# Substitutions in a nanobody against a DUF3892 protein

The target is a DUF3892 domain-containing protein from Eubacteriales.

Target sequence: MIKREFDINDIAHIAKARRIKAHIDGSDTNTKTISLRAGEPVKILDYYEIEKYGYSYEAEYKKDGTSYIIRKHLSQSDLFSKADWELKINR

Starting nanobody, numbered sequentially along the chain: QGQLVESGGGLVQPGGSLRLSCADAGSTFSKHAMAWYRQAPGKERELVARIRLGGSASYADFVKGRFTISRDNAKSTLYLQMNSLKPEDTAMYYCARIEVTFDSEDFYWGQGTRVTVSA

In silico complex, binder last:
């Protein structure tokens, strides 16, 4: 079984650059595809156990005063912990 | 899958308050996001508030400051405290359980409870 690596309110770092669909907070229909660079911090808002995939996370990405809510497609392999990210950047 | 049962709706004067409840008979309430939606006659169903497993919430712009969503995982019950009600809040209010999959969200709806705000 895949162990859950992130708790609510943790800061995680995007492992690889990607484009991902996000919601403007408070809306089901106000969506935007955002570009995330590797290392971008996101705040874990929630987690969901997904059979066969382990965990999927809901996270907040803030840019220029806007909160983008990423509801899907963030697995544990898409994220580094703060500690793991710090090890990566100090190599 | 449980059945979602809403209660607490009714007729209230402008400026009044109501508290809606939604009981989830299923065994997985605490594992899912929950939400309240509403549908007024002739309009599309719209989000009112969404609450996460950890208790943080998002609100539609039209209800911020007047409504508070909350959940009690021990009782498998979702709540909506509605204050300062306006005639525009008149609608059928629906509880939703949102079951996240890898690439989608599956919605499970209650039957709704009617809220009428009228002089």
């Amino acid at each position: 079984m895949i162990k859950r690596e992130f708790d609510i309110n943790d800061i995680a770092h995007i492992a690889k650059a990607r484009r991902i669909k996000a919601h403007i907070d408070g809306s089901d229909t106000n969506t935007k595809t955002i570009s995330l660079r590797a290392g971008e911090p996101v705040k874990i808002l929630d987690y969901y156990e997904i059979e066969k995939y382990g965990y999927s996370y809901e996270a907040e990405y803030k840019k220029d005063g806007t909160s983008y809510i990423i509801r899907k497609h963030l697995s544990q392999s898409d994220l580094f912990s703060k500690a793991d990210w710090e090890l990566k950047i100090n190599r | 899958q449980g059945q979602l049962v809403e209660s607490g709706g009714g007729l209230v004067q402008p400026g009044g308050s109501l508290r809606l409840s939604c009981a989830d008979a299923g065994s997985t309430f605490s594992k899912h996001a929950m939400a309240w939606y509403r549908q007024a006659p002739g309009k599309e169903r719209e989000l009112v508030a969404r609450i996460r497993l950890g208790g943080s919430a998002s609100y539609a712009d039209f209800v911020k400051g007047r409504f508070t969503i909350s959940r009690d995982n021990a009782k498998s019950t979702l709540y909506l405290q509605m204050n300062s009600l306006k005639p525009e809040d008149t609608a059928m209010y629906y509880c939703a359980r949102i079951e996240v999959t890898f690439d989608s969200e599956d919605f499970y709806w209650g039957q709704g409870t009617r809220v009428t705000v009228s002089a």

All structures and binding outcomes here are computed predictions, not laboratory measurements.

## Variant 1: V100F

V100F enlarges Val100, a residue in the binder's CDR3 loop that rests against target Tyr48. Given this substitution, the model expects diminished binding. The variant has no reliable placement on the target, possibly because the ring is too large for the space valine fills. The starting design remains the running best.

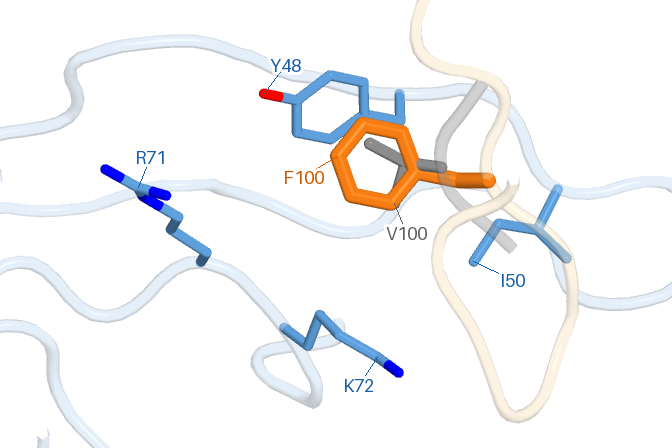
V100F with target Tyr48, Ile50, Arg71 and Lys72, showing the old side chain in gray, the new in orange and target residues in blue. Each close-up shows one of several predicted models, with close polar atoms joined by dashes; only those that persist from model to model count as bonds in the text.

## Variant 2: Y59Q

Y59Q replaces Tyr59 in CDR2, which only grazes target Gly26. Binding is expected to stay about level with the running best. Gln59 makes the same faint contact, suggesting that the aromatic ring contributes little. The substitution is not kept.

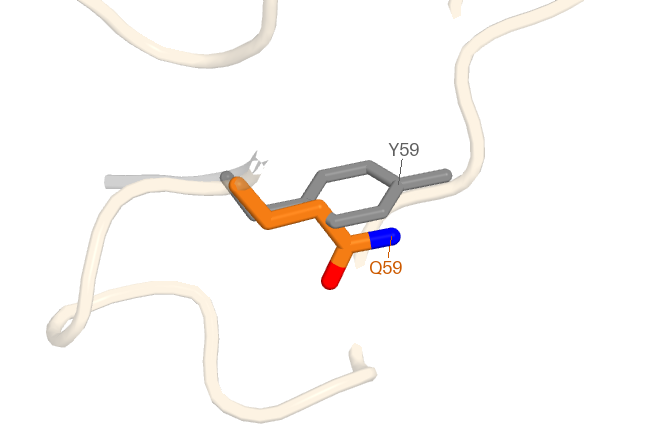
Y59Q, with no target residue near enough to draw.

## Variant 3: R50D and G54V

Both substitutions fall in CDR2. Binder Arg50 lies against target Arg71 despite their like charges, while Gly54 brushes target Ile8 and Asp46. Our model suggests that the pair hinders recognition, and it is dropped. No dependable complex emerges. Aspartate might seem a better partner for an arginine, but lost packing or valine's added bulk could outweigh that attraction.

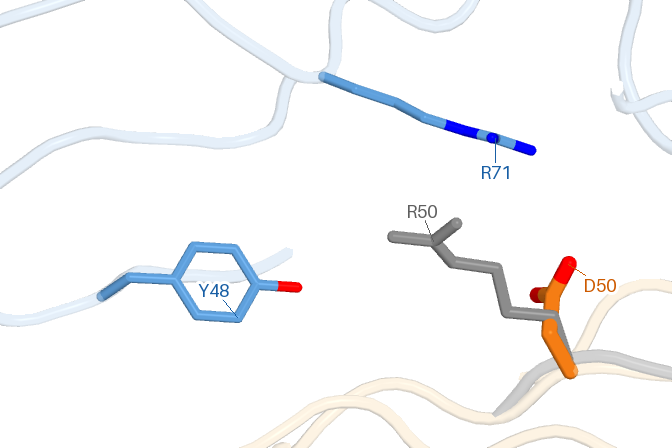
R50D laid onto the earlier design's pose, with target Tyr48 and Arg71.

## Variant 4: R52N and S104E

Arg52 in CDR2 contacts target Leu45 and Asp46 and forms a salt bridge with target Glu58. Ser104 in CDR3 just reaches target Lys72. The predicted effect of R52N with S104E is a decrease in binding, so neither is kept. The binder's position becomes uncertain. Losing the salt bridge is a plausible cause, although S104E may contribute.

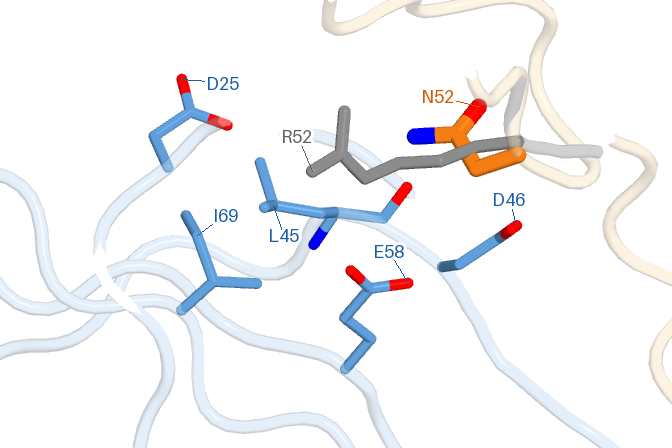
R52N laid onto the earlier design's pose, with target Leu45, Asp46 and Glu58.

## Variant 5: Y59F and F102D

Y59F removes a hydroxyl from the binder residue bordering target Gly26. F102D puts a carboxylate in place of a CDR3 ring that leans on target His73. Given both, the model expects weaker binding, and the running best stands. The complex is poorly defined. Lost ring packing may be responsible, but the two effects cannot be separated.

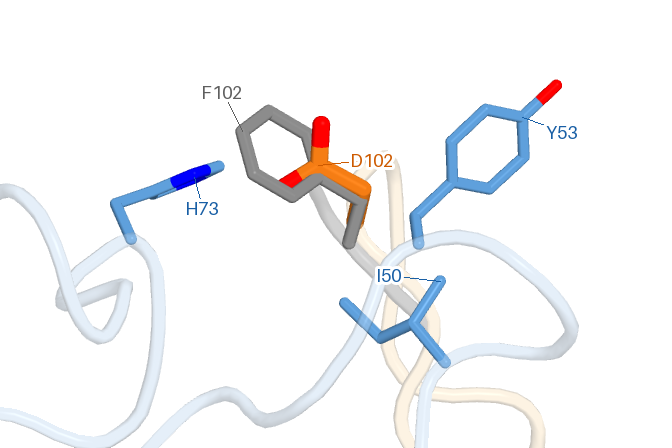
F102D with target Ile50, Tyr53 and His73.

## Variant 6: R52F

R52F alone changes binder Arg52, the salt-bridge partner of target Glu58. Binding is expected to decrease relative to the running best, and the variant is set aside. The model cannot place it with confidence. Phenylalanine offers bulk without charge, so packing alone probably does not satisfy this acidic patch.

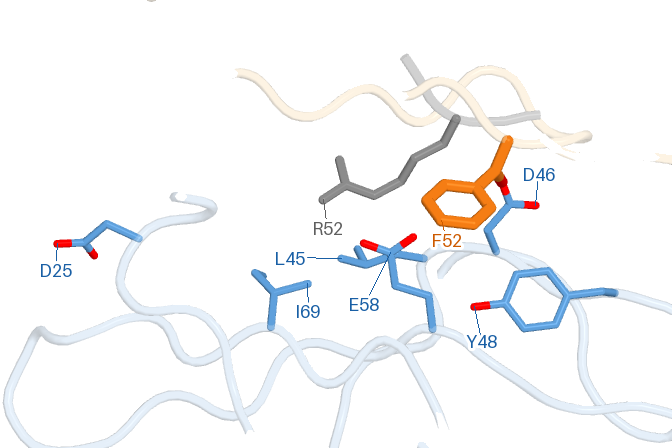
R52F with target Leu45, Asp46, Tyr48 and Glu58.

## Variant 7: R52T

R52T puts a small polar residue where binder Arg52 spans target Leu45, Asp46 and Glu58. Our model suggests that this hinders recognition, so arginine stays. No clear binding arrangement results, presumably because threonine has neither the reach nor the charge of arginine.

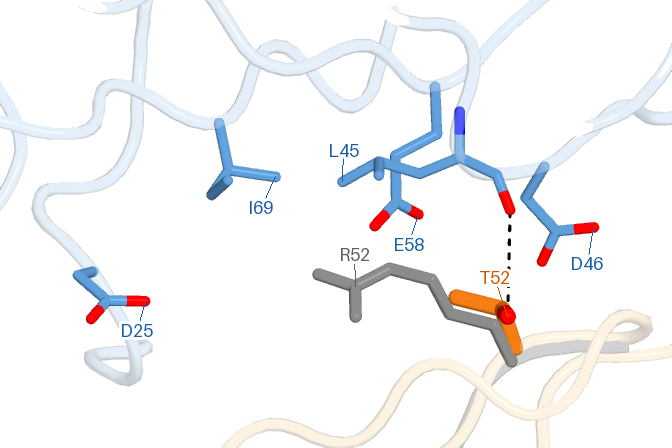
R52T with target Asp25, Leu45, Asp46, Glu58 and Ile69.

## Variant 8: E105W

E105W replaces Glu105 in CDR3, which forms a salt bridge with target Arg71. The computed change in binding is a decrease, and the substitution is discarded. The new contacts are uncertain. Tryptophan can stack against arginine, but here it appears a poor exchange for a complementary charge.

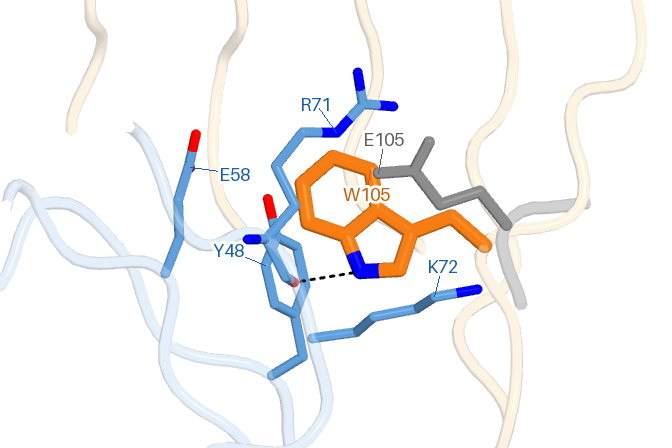
E105W with target Tyr48, Glu58, Arg71 and Lys72.

## Variant 9: Y59W

Y59W enlarges binder Tyr59, which has only marginal contact with target Gly26. Given this substitution, the model expects diminished binding, leaving the running best unchanged. No reliable placement is found. The old contact does not explain the loss, though the larger ring might disturb neighboring binder residues.

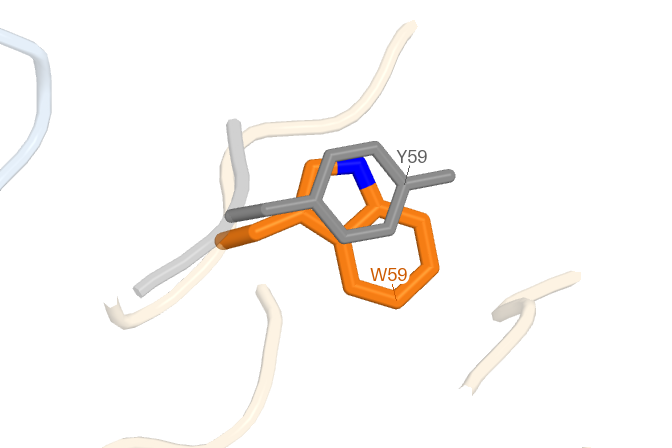
Y59W, with no target residue close enough to show.

## Variant 10: L53F and D103P

Leu53 in CDR2 sits against target Asp46 and Tyr48 and makes a backbone hydrogen bond to that aspartate. Asp103 in CDR3 skims target Lys72 and His73. With L53F and D103P, binding is expected to fall below that of the running best, and neither is retained. The binder's orientation is unresolved. The ring could crowd the interface, or proline could distort CDR3.

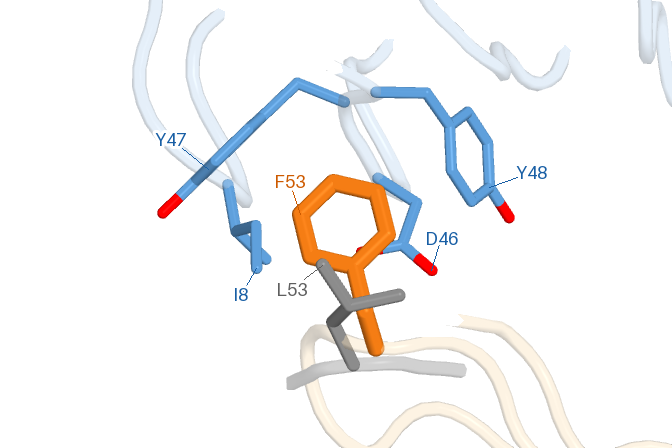
L53F laid onto the earlier design's pose, with target Ile8, Asp46, Tyr47 and Tyr48.

## Variant 11: Y59T and F107Y

Y59T shortens the binder residue that grazes target Gly26. F107Y adds a hydroxyl to Phe107 in CDR3, which has no consistent target contact. Our model suggests that the pair enhances recognition, and this variant becomes the running best.

Thr59 keeps the faint contact, while Tyr107 now lightly touches target Asp28 and Arg71. A hydroxyl may suit those charged neighbors, but the contacts are too slight to explain the gain firmly, and neither substitution can be credited alone.

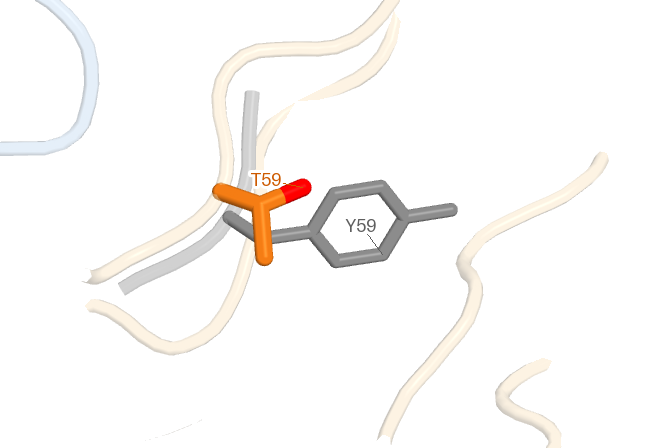
Y59T, with no target residue within drawing distance.

## Variant 12: R52V

In the new running best, R52V replaces binder Arg52, which still contacts target Leu45, Asp46 and Glu58. The predicted change in binding is a large decrease, and the variant is rejected. No trustworthy complex is obtained. A short hydrophobic side chain cannot form the salt bridge and probably leaves a gap as well.

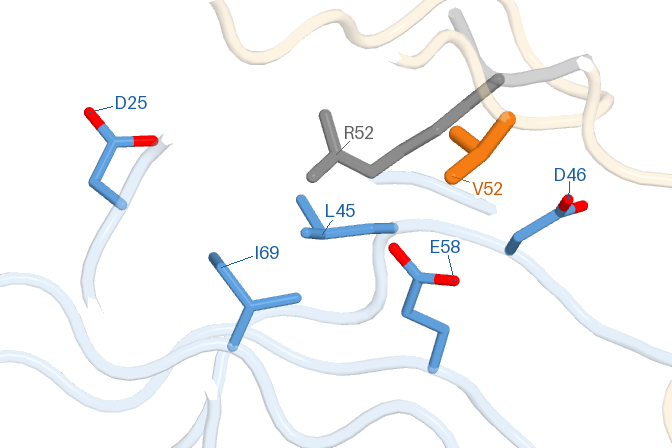
R52V with target Asp25, Leu45, Asp46, Glu58 and Ile69.

## Variant 13: R52E

R52E reverses the charge of binder Arg52, which faces target Asp46 and Glu58. Given this reversal, the model expects greatly diminished binding, so arginine is retained. The variant has no well-defined position. Glutamate likely adds repulsion to the loss of the salt bridge that all the replacements here share.

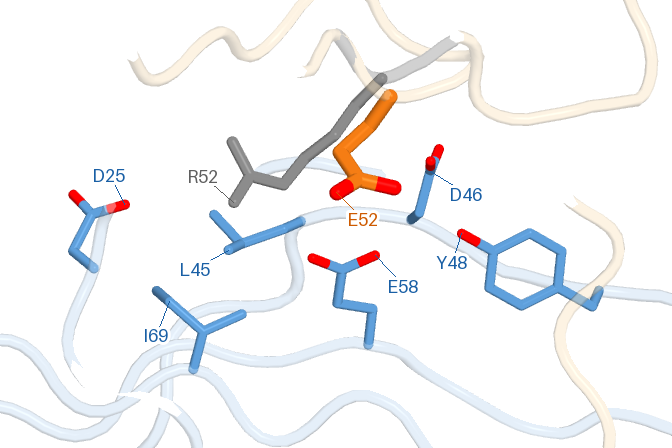
R52E laid onto the earlier design's pose, with target Leu45, Asp46 and Glu58.

## Variant 14: V100L

V100L adds one carbon to binder Val100, which lies against target Tyr48. Binding is expected to decrease relative to the running best, which keeps valine. Leu100 meets the same tyrosine, so the contacts do not explain the difference. Valine's compact, beta-branched shape may simply fit better.

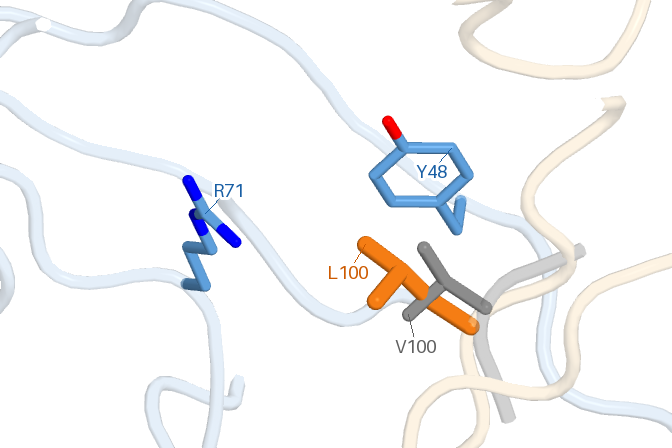
V100L with target Tyr48 and Arg71.

## Variant 15: V100F

V100F again replaces the binder valine beside target Tyr48, now with Thr59 and Tyr107 in the binder. Our model suggests that it hinders recognition, and it is not adopted. This time Phe100 is placed against the tyrosine. As with leucine, the extra bulk seems to preserve contact while worsening the fit.

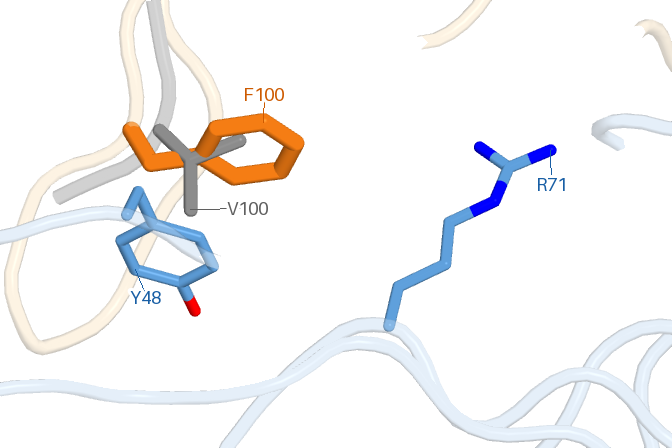
V100F with target Tyr48 and Arg71.

## Variant 16: R52E and L53F

These substitutions change adjacent CDR2 residues. Arg52 pairs with target Glu58, while Leu53 contacts target Asp46 through packing and a backbone hydrogen bond. The computed effect is a large decrease in binding, and both are discarded. The model cannot settle on a complex. R52E causes a large predicted loss by itself, so the result says little about phenylalanine.

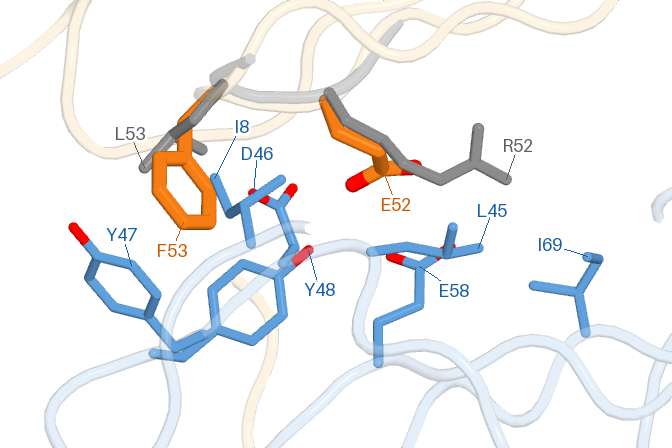
R52E and L53F laid onto the earlier design's pose, with target Asp46, Tyr47, Tyr48 and Glu58.

## Variant 17: L53R

L53R introduces a positive charge at binder Leu53, which rests on target Asp46 and makes a backbone hydrogen bond to it. Given this substitution, the model expects greatly improved binding, and the variant becomes the running best.

Arg53 keeps those contacts and adds a salt bridge to target Asp46. It also lies against target Tyr47 and Tyr48, hydrogen bonding to both the backbone and side chain of Tyr47. Elsewhere, backbone hydrogen bonds appear from binder Gly54 to target Asp46 and from binder Phe102 to target His73. Arginine probably suits this site because its aliphatic stem packs as leucine does, while its charged tip engages polar groups that leucine cannot.

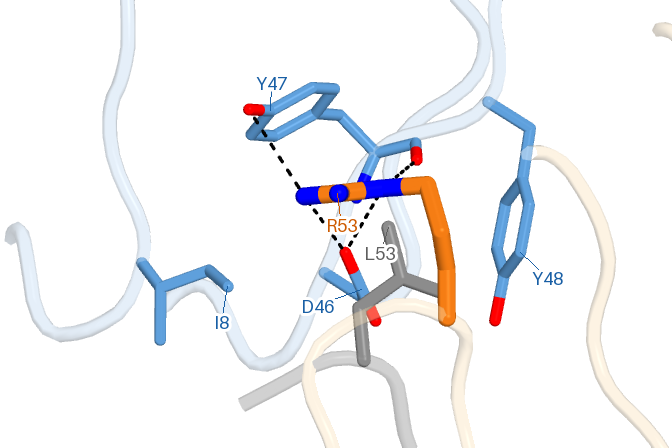
L53R with target Ile8, Asp46, Tyr47 and Tyr48.

## Variant 18: S58Y and V100A

S58Y enlarges Ser58 in CDR2, which hydrogen bonds to target Asp25. V100A trims the binder valine that contacts target Tyr48. Binding is expected to fall far below that of the running best, and neither is kept. No convincing placement remains. Tyrosine may disrupt the hydrogen bond and alanine may leave a cavity, but their shares of the loss are unknown.

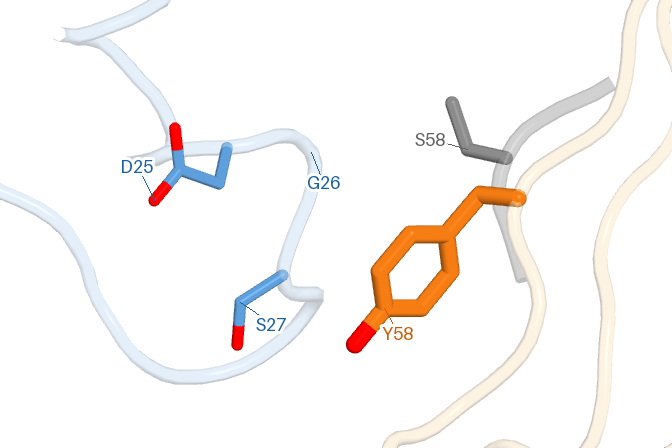
S58Y with target Asp25, Gly26 and Ser27.

## The final design

Variant 17 is the best overall, carrying L53R, Y59T and F107Y. Its predicted binding is far better than that of the starting design, and its interface is modelled with moderate confidence.

Final sequence: QGQLVESGGGLVQPGGSLRLSCADAGSTFSKHAMAWYRQAPGKERELVARIRRGGSASTADFVKGRFTISRDNAKSTLYLQMNSLKPEDTAMYYCARIEVTFDSEDYYWGQGTRVTVSA

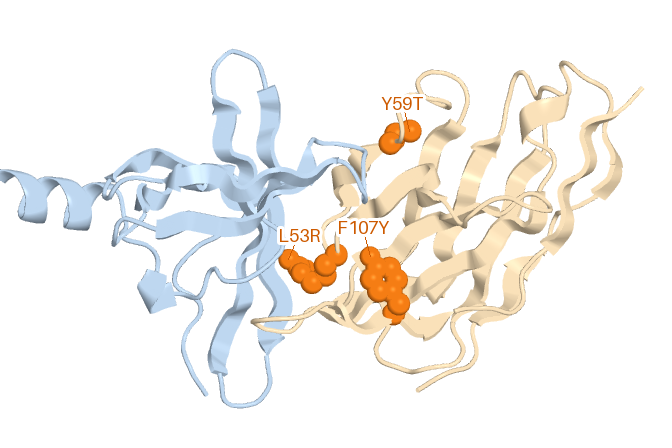
The final complex, with the target in pale blue, the binder in pale orange and side chains that differ from the start as orange spheres.

## What the target wants from a binder

The predictions favor long, positively charged side chains in CDR2, with binder Arg52 paired to target Glu58 and binder Arg53 to target Asp46. Binder Arg50 also reaches target Glu58 in the final model. Nearby, hydroxyl groups meet other acidic residues: binder Ser58 bonds to target Asp25, and framework Tyr37, which is never varied, to target Asp28.

In CDR3, they favor compact Val100 against target Tyr48 and acidic Glu105 opposite target Arg71. Binder Phe102 covers target His73, Leu74 and Ser75, which suggests keeping a ring there. Its importance, like that of binder Arg50 and Ser58, is tested only in double substitutions, and binder Thr59 and Tyr107 are supported only as a pair.

The predictions argue against removing or reversing the charge at binder position 52, enlarging Val100, or placing tryptophan at binder position 59 or 105.